# Exploring a minibinder against RPB7

The surface this binder covers is made mostly of β-strands, with hydrophobic side chains lying among polar and charged ones. It belongs to RPB7, a subunit of DNA-directed RNA polymerase II, here from Porphyridiaceae.

Target sequence: MYYVLQLQRRVQIEPRLFNRNIEQTIIQKLINDVEGKFAGGNGFVVAVINLVHGVPSGQLDDGTGFAIFPVTYNAIVYRPFKNEVVDAIVSRVTQHGFFAEAGPLTIFVSHHLIPEDMAYQSMPEGFVSTDQGETITRDTKVRLKIIGLKIEVTDISATGSMRDDYLGVNE

The starting binder, 65 residues long: QKYERMEFIKDLRERLREVLNTDPSYEEKKEFLEELREEARKYRDPRERRELIKIIEALEPFIFQ

Every structure and binding effect here comes from computation, and none from measurement. Each step alters the working design, the best so far, and is compared with it.

## p.Asp45Val + p.Glu51Arg

What happens when two acidic residues, in a loop and helix 3, are replaced? The variant is predicted to bind far worse. Val45 gives up the salt bridge to target Lys141, and Arg51 only grazes target Tyr2, to which Glu51 hydrogen-bonds. The pose shifts, and binder Arg17 loses its hydrogen bond to the backbone of target Ile49.

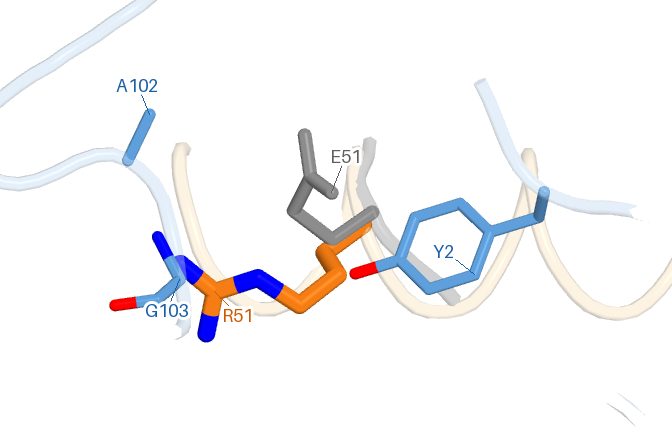
Close-up of p.Glu51Arg, old side chain in gray and new in orange, with target Tyr2, Ala102 and Gly103 in blue. Here and below, any dashes link polar atoms that lie close in one sampled model; the text goes by what most predictions agree on, which may be fewer bonds.

## p.Arg13Glu + p.Phe62Val

How does a charge reversal in helix 1 combine with a smaller residue in helix 3? Predicted binding is far worse. Arg13 lies against target Ile31 and Val48 and pairs with Glu35, while Phe62 covers target Val4, Ile49 and Asn74. The variant cannot be placed reliably, so charge repulsion and lost hydrophobic cover are only possible explanations.

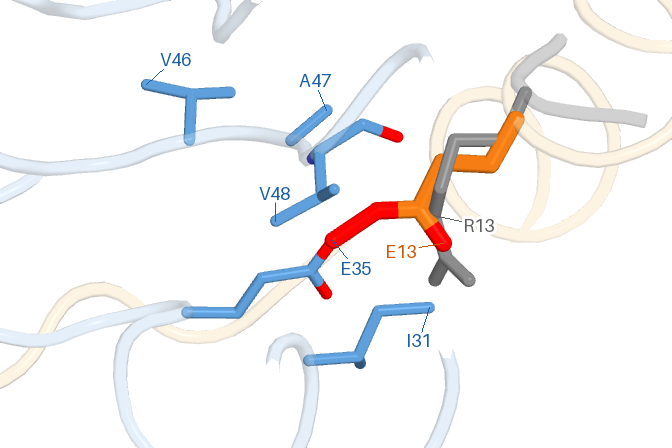
p.Arg13Glu with target Ile31, Glu35 and Val48.

## p.Ala58Val

What does a branched side chain do here in helix 3? It is predicted to bind worse. Val58 keeps alanine's contact with target Tyr2 and adds Val4, but binder Arg17 loses its backbone hydrogen bond to target Ile49. The added bulk may disturb how the binder sits.

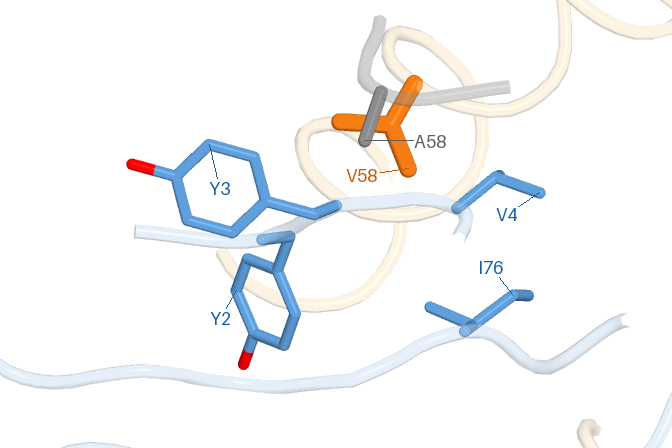
p.Ala58Val with target Tyr2, Tyr3 and Val4.

## p.Glu51Gly

What if this helix 3 side chain is removed? The design is expected to bind far worse. The hydrogen bond to target Tyr2 disappears, and binder Arg17 lets go of target Ile49. Glycine covers little surface and may also loosen the helix.

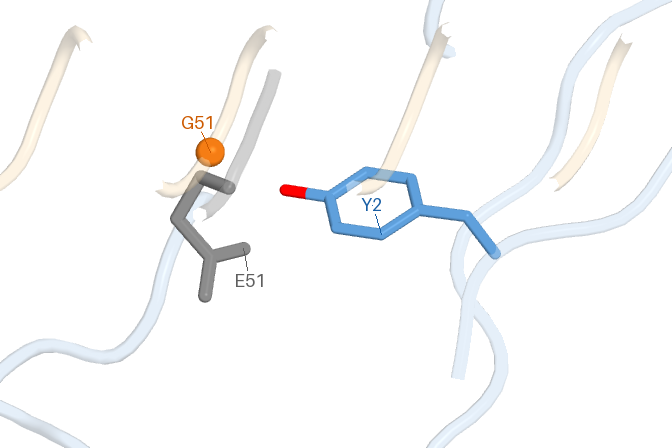
p.Glu51Gly beside target Tyr2.

## p.Arg47Val

How does valine compare with arginine early in helix 3? It is predicted to bind better, and p.Arg47Val joins the working design. Arg47 touches target Asp87 and Lys141, whereas Val47 keeps only Asp87. Removing a positive charge beside the lysine plausibly helps, even though binder Glu51 now sits near the like-charged Asp87.

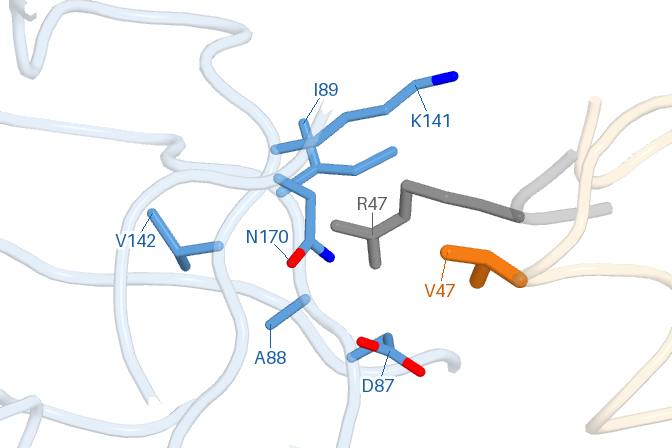
p.Arg47Val with target Asp87, Ile89 and Lys141.

## p.Ile55Val

Does one methyl group matter midway along helix 3? Predicted binding is about the same, so isoleucine stays. Val55 still meets target Tyr2 and also touches Ile76, suggesting that either hydrophobic residue can serve.

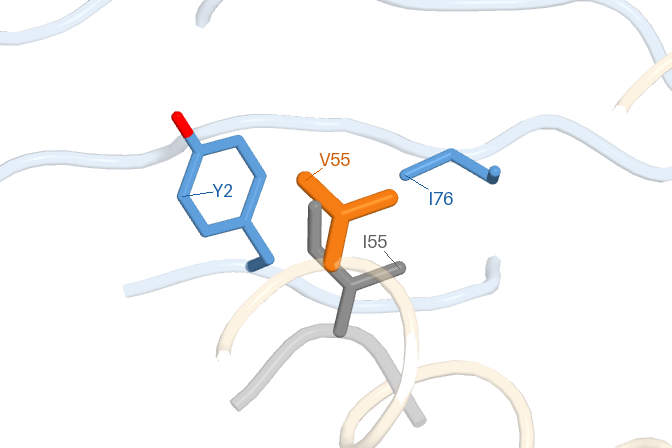
p.Ile55Val with target Tyr2 and Ile76.

## p.Phe62Leu

What follows when leucine takes the place of the ring near the end of helix 3? The variant is predicted to bind far worse. Leu62 keeps target Val4 and Ile49 but misses Asn74. Phenylalanine's broad, flat ring probably covers this patch more fully.

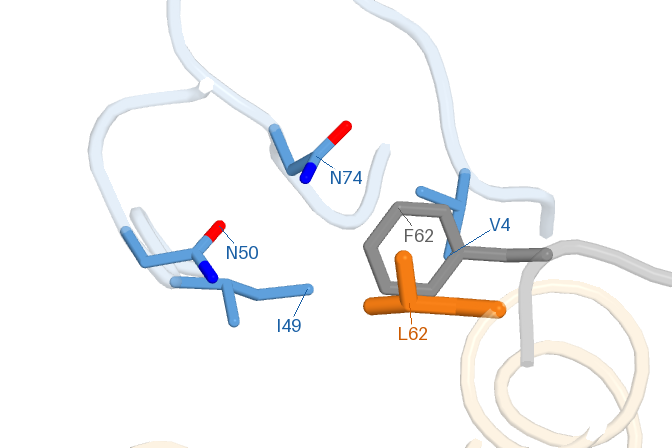
p.Phe62Leu with target Val4, Ile49 and Asn74.

## p.Ala58Ile

How does isoleucine fare at this helix 3 position? Modelled binding is worse. Ile58 reaches target Tyr3 as well as Tyr2, so lost contact is not the explanation. Like valine, it branches close to the backbone, which may suit this spot less than compact, helix-friendly alanine.

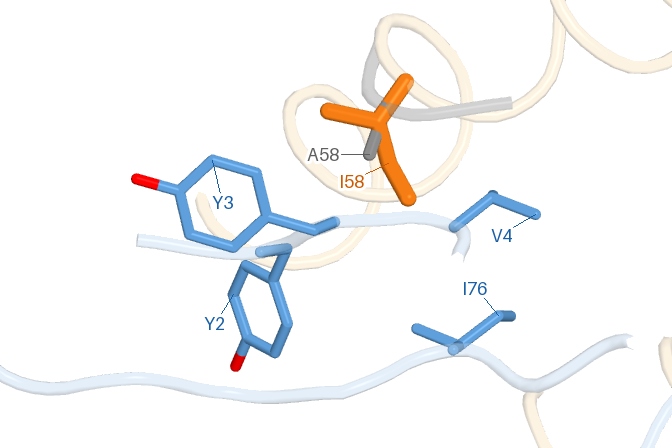
p.Ala58Ile with target Tyr2, Tyr3 and Val4.

## p.Arg13Asn + p.Leu59Ala

What comes of shortening a side chain in both helix 1 and helix 3? The pair is predicted to bind far worse. Asn13 hydrogen-bonds to the backbone of target Val48 but gives up arginine's contacts with Ile31 and Glu35. Ala59 loses leucine's contact with target Ile76 and just brushes Val4. Either replacement could be responsible.

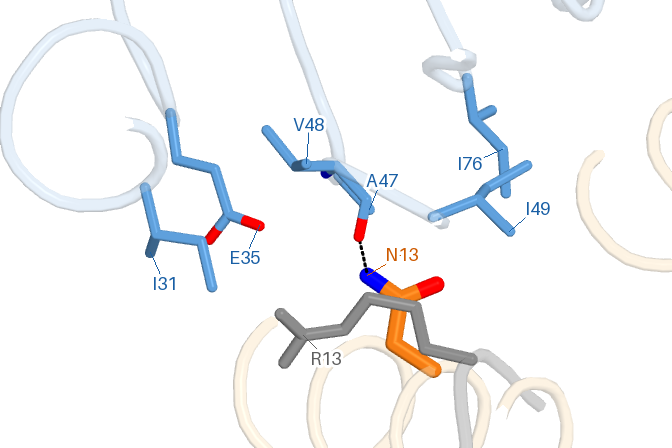
p.Arg13Asn with target Ile31, Glu35 and Val48.

## p.Arg13Gly + p.Leu59Ile

What about glycine and isoleucine at the same positions? Together they are predicted to bind better, and both enter the working design. Gly13 only skims target Ala47, Val48 and Ile49, while Ile59 preserves the contact with Ile76. Elsewhere, binder Tyr3 gains target Phe44 and Pro104, and binder Leu12 gains Ile76.

The salt bridges to target Glu35 and Lys141 are gone, so closer hydrophobic packing may outweigh them. Neither replacement can be credited alone.

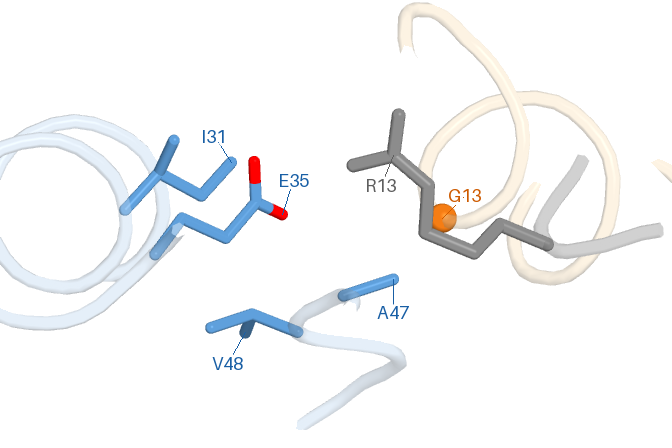
p.Arg13Gly with target Ile31, Glu35, Ala47 and Val48.

## p.Glu51Gln

What is the effect of neutralizing this helix 3 charge? Predicted binding is essentially unchanged, and glutamate stays. Glu51 hydrogen-bonds to target Tyr2 and rests against Gly103, while Gln51 touches both only lightly. Neither the charge nor that bond seems essential when the side chain keeps its size.

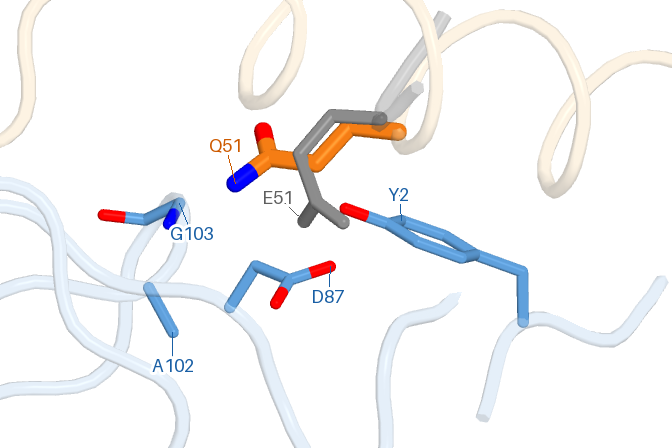
p.Glu51Gln with target Tyr2, Asp87, Ala102 and Gly103.

## p.Arg5Phe + p.Glu51Gln

How does that glutamine combine with phenylalanine in the N-terminal loop? The variant is expected to bind far worse. Gln51 keeps the hydrogen bond to target Tyr2 this time, and neither residue at position 5 makes lasting target contact. However, binder Tyr3 leaves target Phe44, Gly103 and Pro104. Since glutamine alone is neutral, Phe5 or the combination probably unsettles the loop.

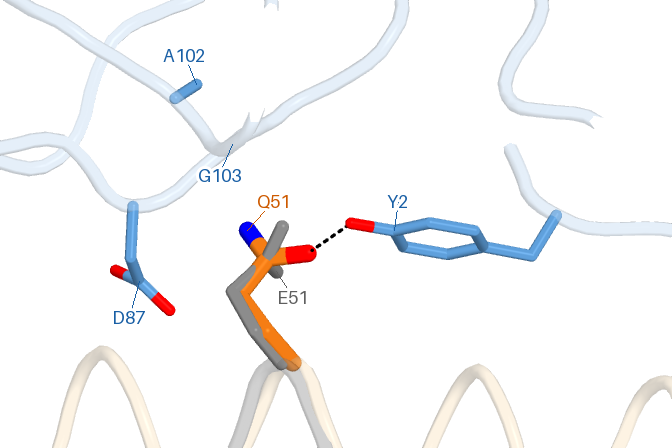
p.Glu51Gln with target Tyr2, Asp87 and Gly103.

## p.Gln1Ser + p.Ile55Val

What results from smaller residues at the N-terminus and in helix 3? Binding is predicted to be worse. Val55 retains target Tyr2, but Ser1 lacks glutamine's faint contact with Glu101. Binder Lys2 forms a salt bridge to that glutamate, which apparently fails to offset binder Tyr3 losing target Phe44, Gly103 and Pro104.

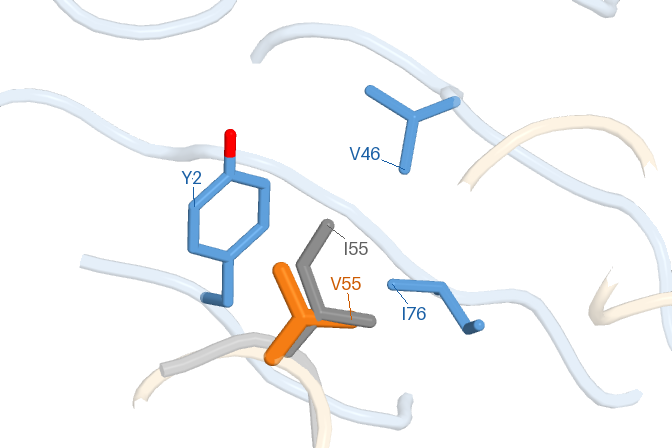
p.Ile55Val with target Tyr2, Val46 and Ile76.

## p.Arg5Phe + p.Asp45Asn

How do replacements in two separate loops play out? The design is predicted to bind worse. Asn45 still brushes target Ile89 but loses aspartate's light contact with Lys141. Phe5 now rests on target Gly103, while binder Tyr3 loses that residue, Phe44 and Pro104. The two rings may compete for this surface.

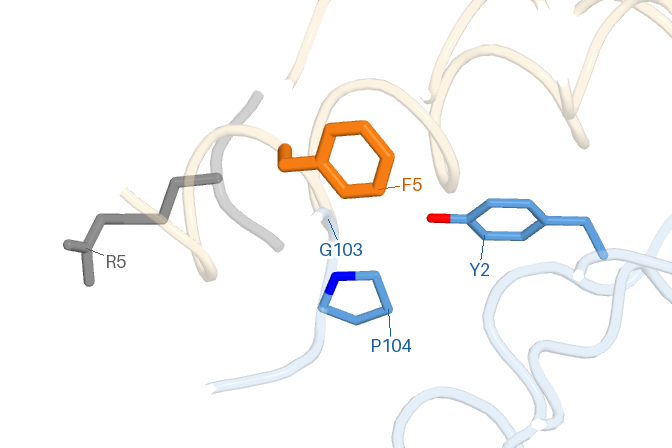
p.Arg5Phe with target Tyr2, Gly103 and Pro104, the old binder laid onto the new pose.

## p.Gln1Ser

What does the N-terminal serine do alone? It is predicted to bind worse, which could account for its earlier result with Val55. The slight contact with target Glu101 goes, and binder Tyr3 again leaves target Phe44, Gly103 and Pro104, though binder Asp45 regains its salt bridge to Lys141. The contacts do not show why so small a change affects the loop.

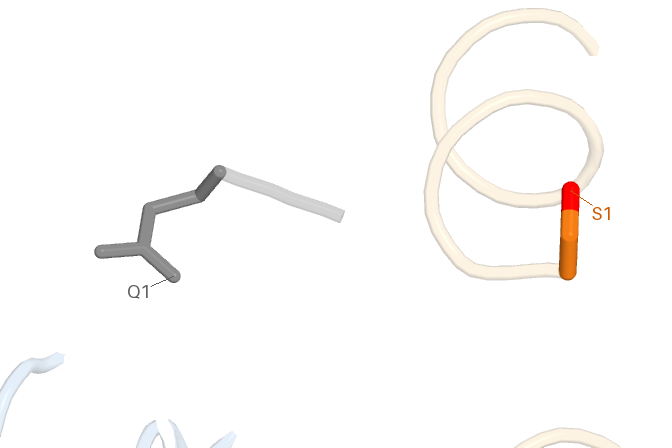
p.Gln1Ser, with the old binder laid onto the new pose.

## p.Arg17Leu + p.Phe62Leu

What happens with a new leucine in both helix 1 and helix 3? Predicted binding is far worse, with no dependable pose. Arg17 lies along target Ile27, Ile49 and Asn50 and hydrogen-bonds to the backbone of Val48 and Ile49, bonds a leucine side chain cannot make. Leu62 is already unfavorable alone, so the cost of Leu17 remains unknown.

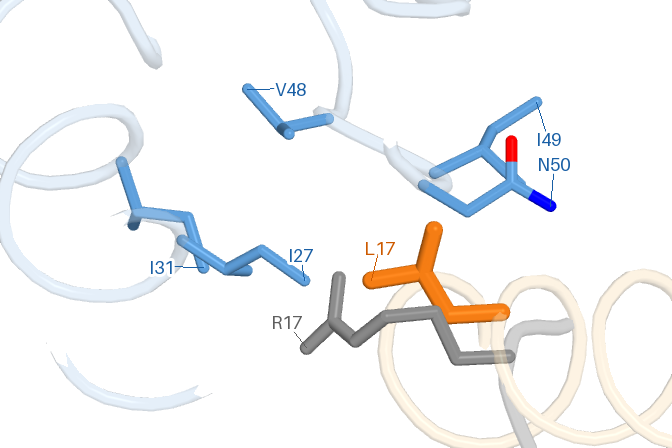
p.Arg17Leu with target Ile27, Val48, Ile49 and Asn50, the variant laid onto the earlier design's pose.

## p.Leu20Phe + p.Glu51Arg

How do larger residues fare in helices 1 and 3? The variant is predicted to bind worse. Phe20 loses leucine's glancing contact with target Ile49 and Asn50. Arg51 lies against target Tyr2 and Gly103 without glutamate's hydrogen bond. Binder Tyr3 trades target Phe44 for Gly36, and a new salt bridge from binder Arg5 to target Glu35 evidently does not compensate.

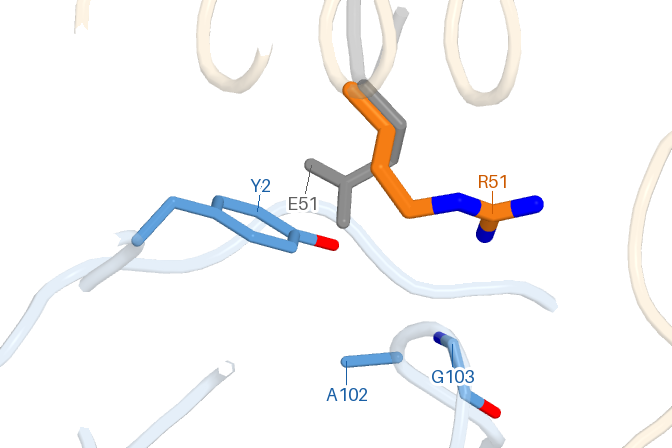
p.Glu51Arg with target Tyr2, Ala102 and Gly103.

## The resulting design

The best design carries p.Arg13Gly + p.Arg47Val + p.Leu59Ile. It is predicted to bind far better than the starting one, with a confidently modelled interface.

Final sequence: QKYERMEFIKDLGERLREVLNTDPSYEEKKEFLEELREEARKYRDPVERRELIKIIEAIEPFIFQ

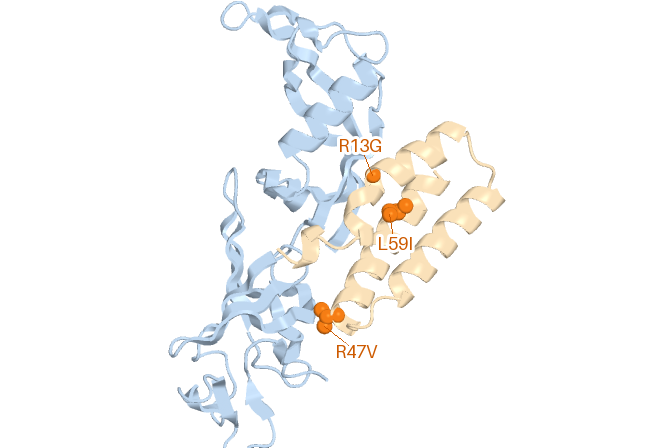
The final complex, target pale blue and binder pale orange, with side chains that differ from the start as orange spheres.

## What this target wants from a binder

The predictions favor hydrophobic cover of the target's strands. Binder Phe62 spans target Val4, Ile49 and Asn74, while binder Ile9 meets Val46, Leu16 meets Ile49, and Leu12 and Ile59 meet Ile76. Around target Tyr2, the binder does best with glutamate or glutamine at 51, isoleucine or valine at 55, and alanine at 58.

At the edges, the predictions favor valine over arginine at binder position 47, near target Lys141, and glycine at 13 together with isoleucine at 59. Binder Arg17 supplies hydrogen bonds to the target backbone, and Arg50 pairs with target Asp87, though neither is tested alone. Binder Tyr3 is best left against target Phe44, Gly103 and Pro104, with Gln1 and Arg5 retained nearby.

The predictions argue against shrinking Phe62, enlarging Ala58, or putting glycine at 51, and both variants with Arg51 are expected to bind worse. Additional salt bridges are no guarantee of better predicted binding when hydrophobic contacts are lost along the way.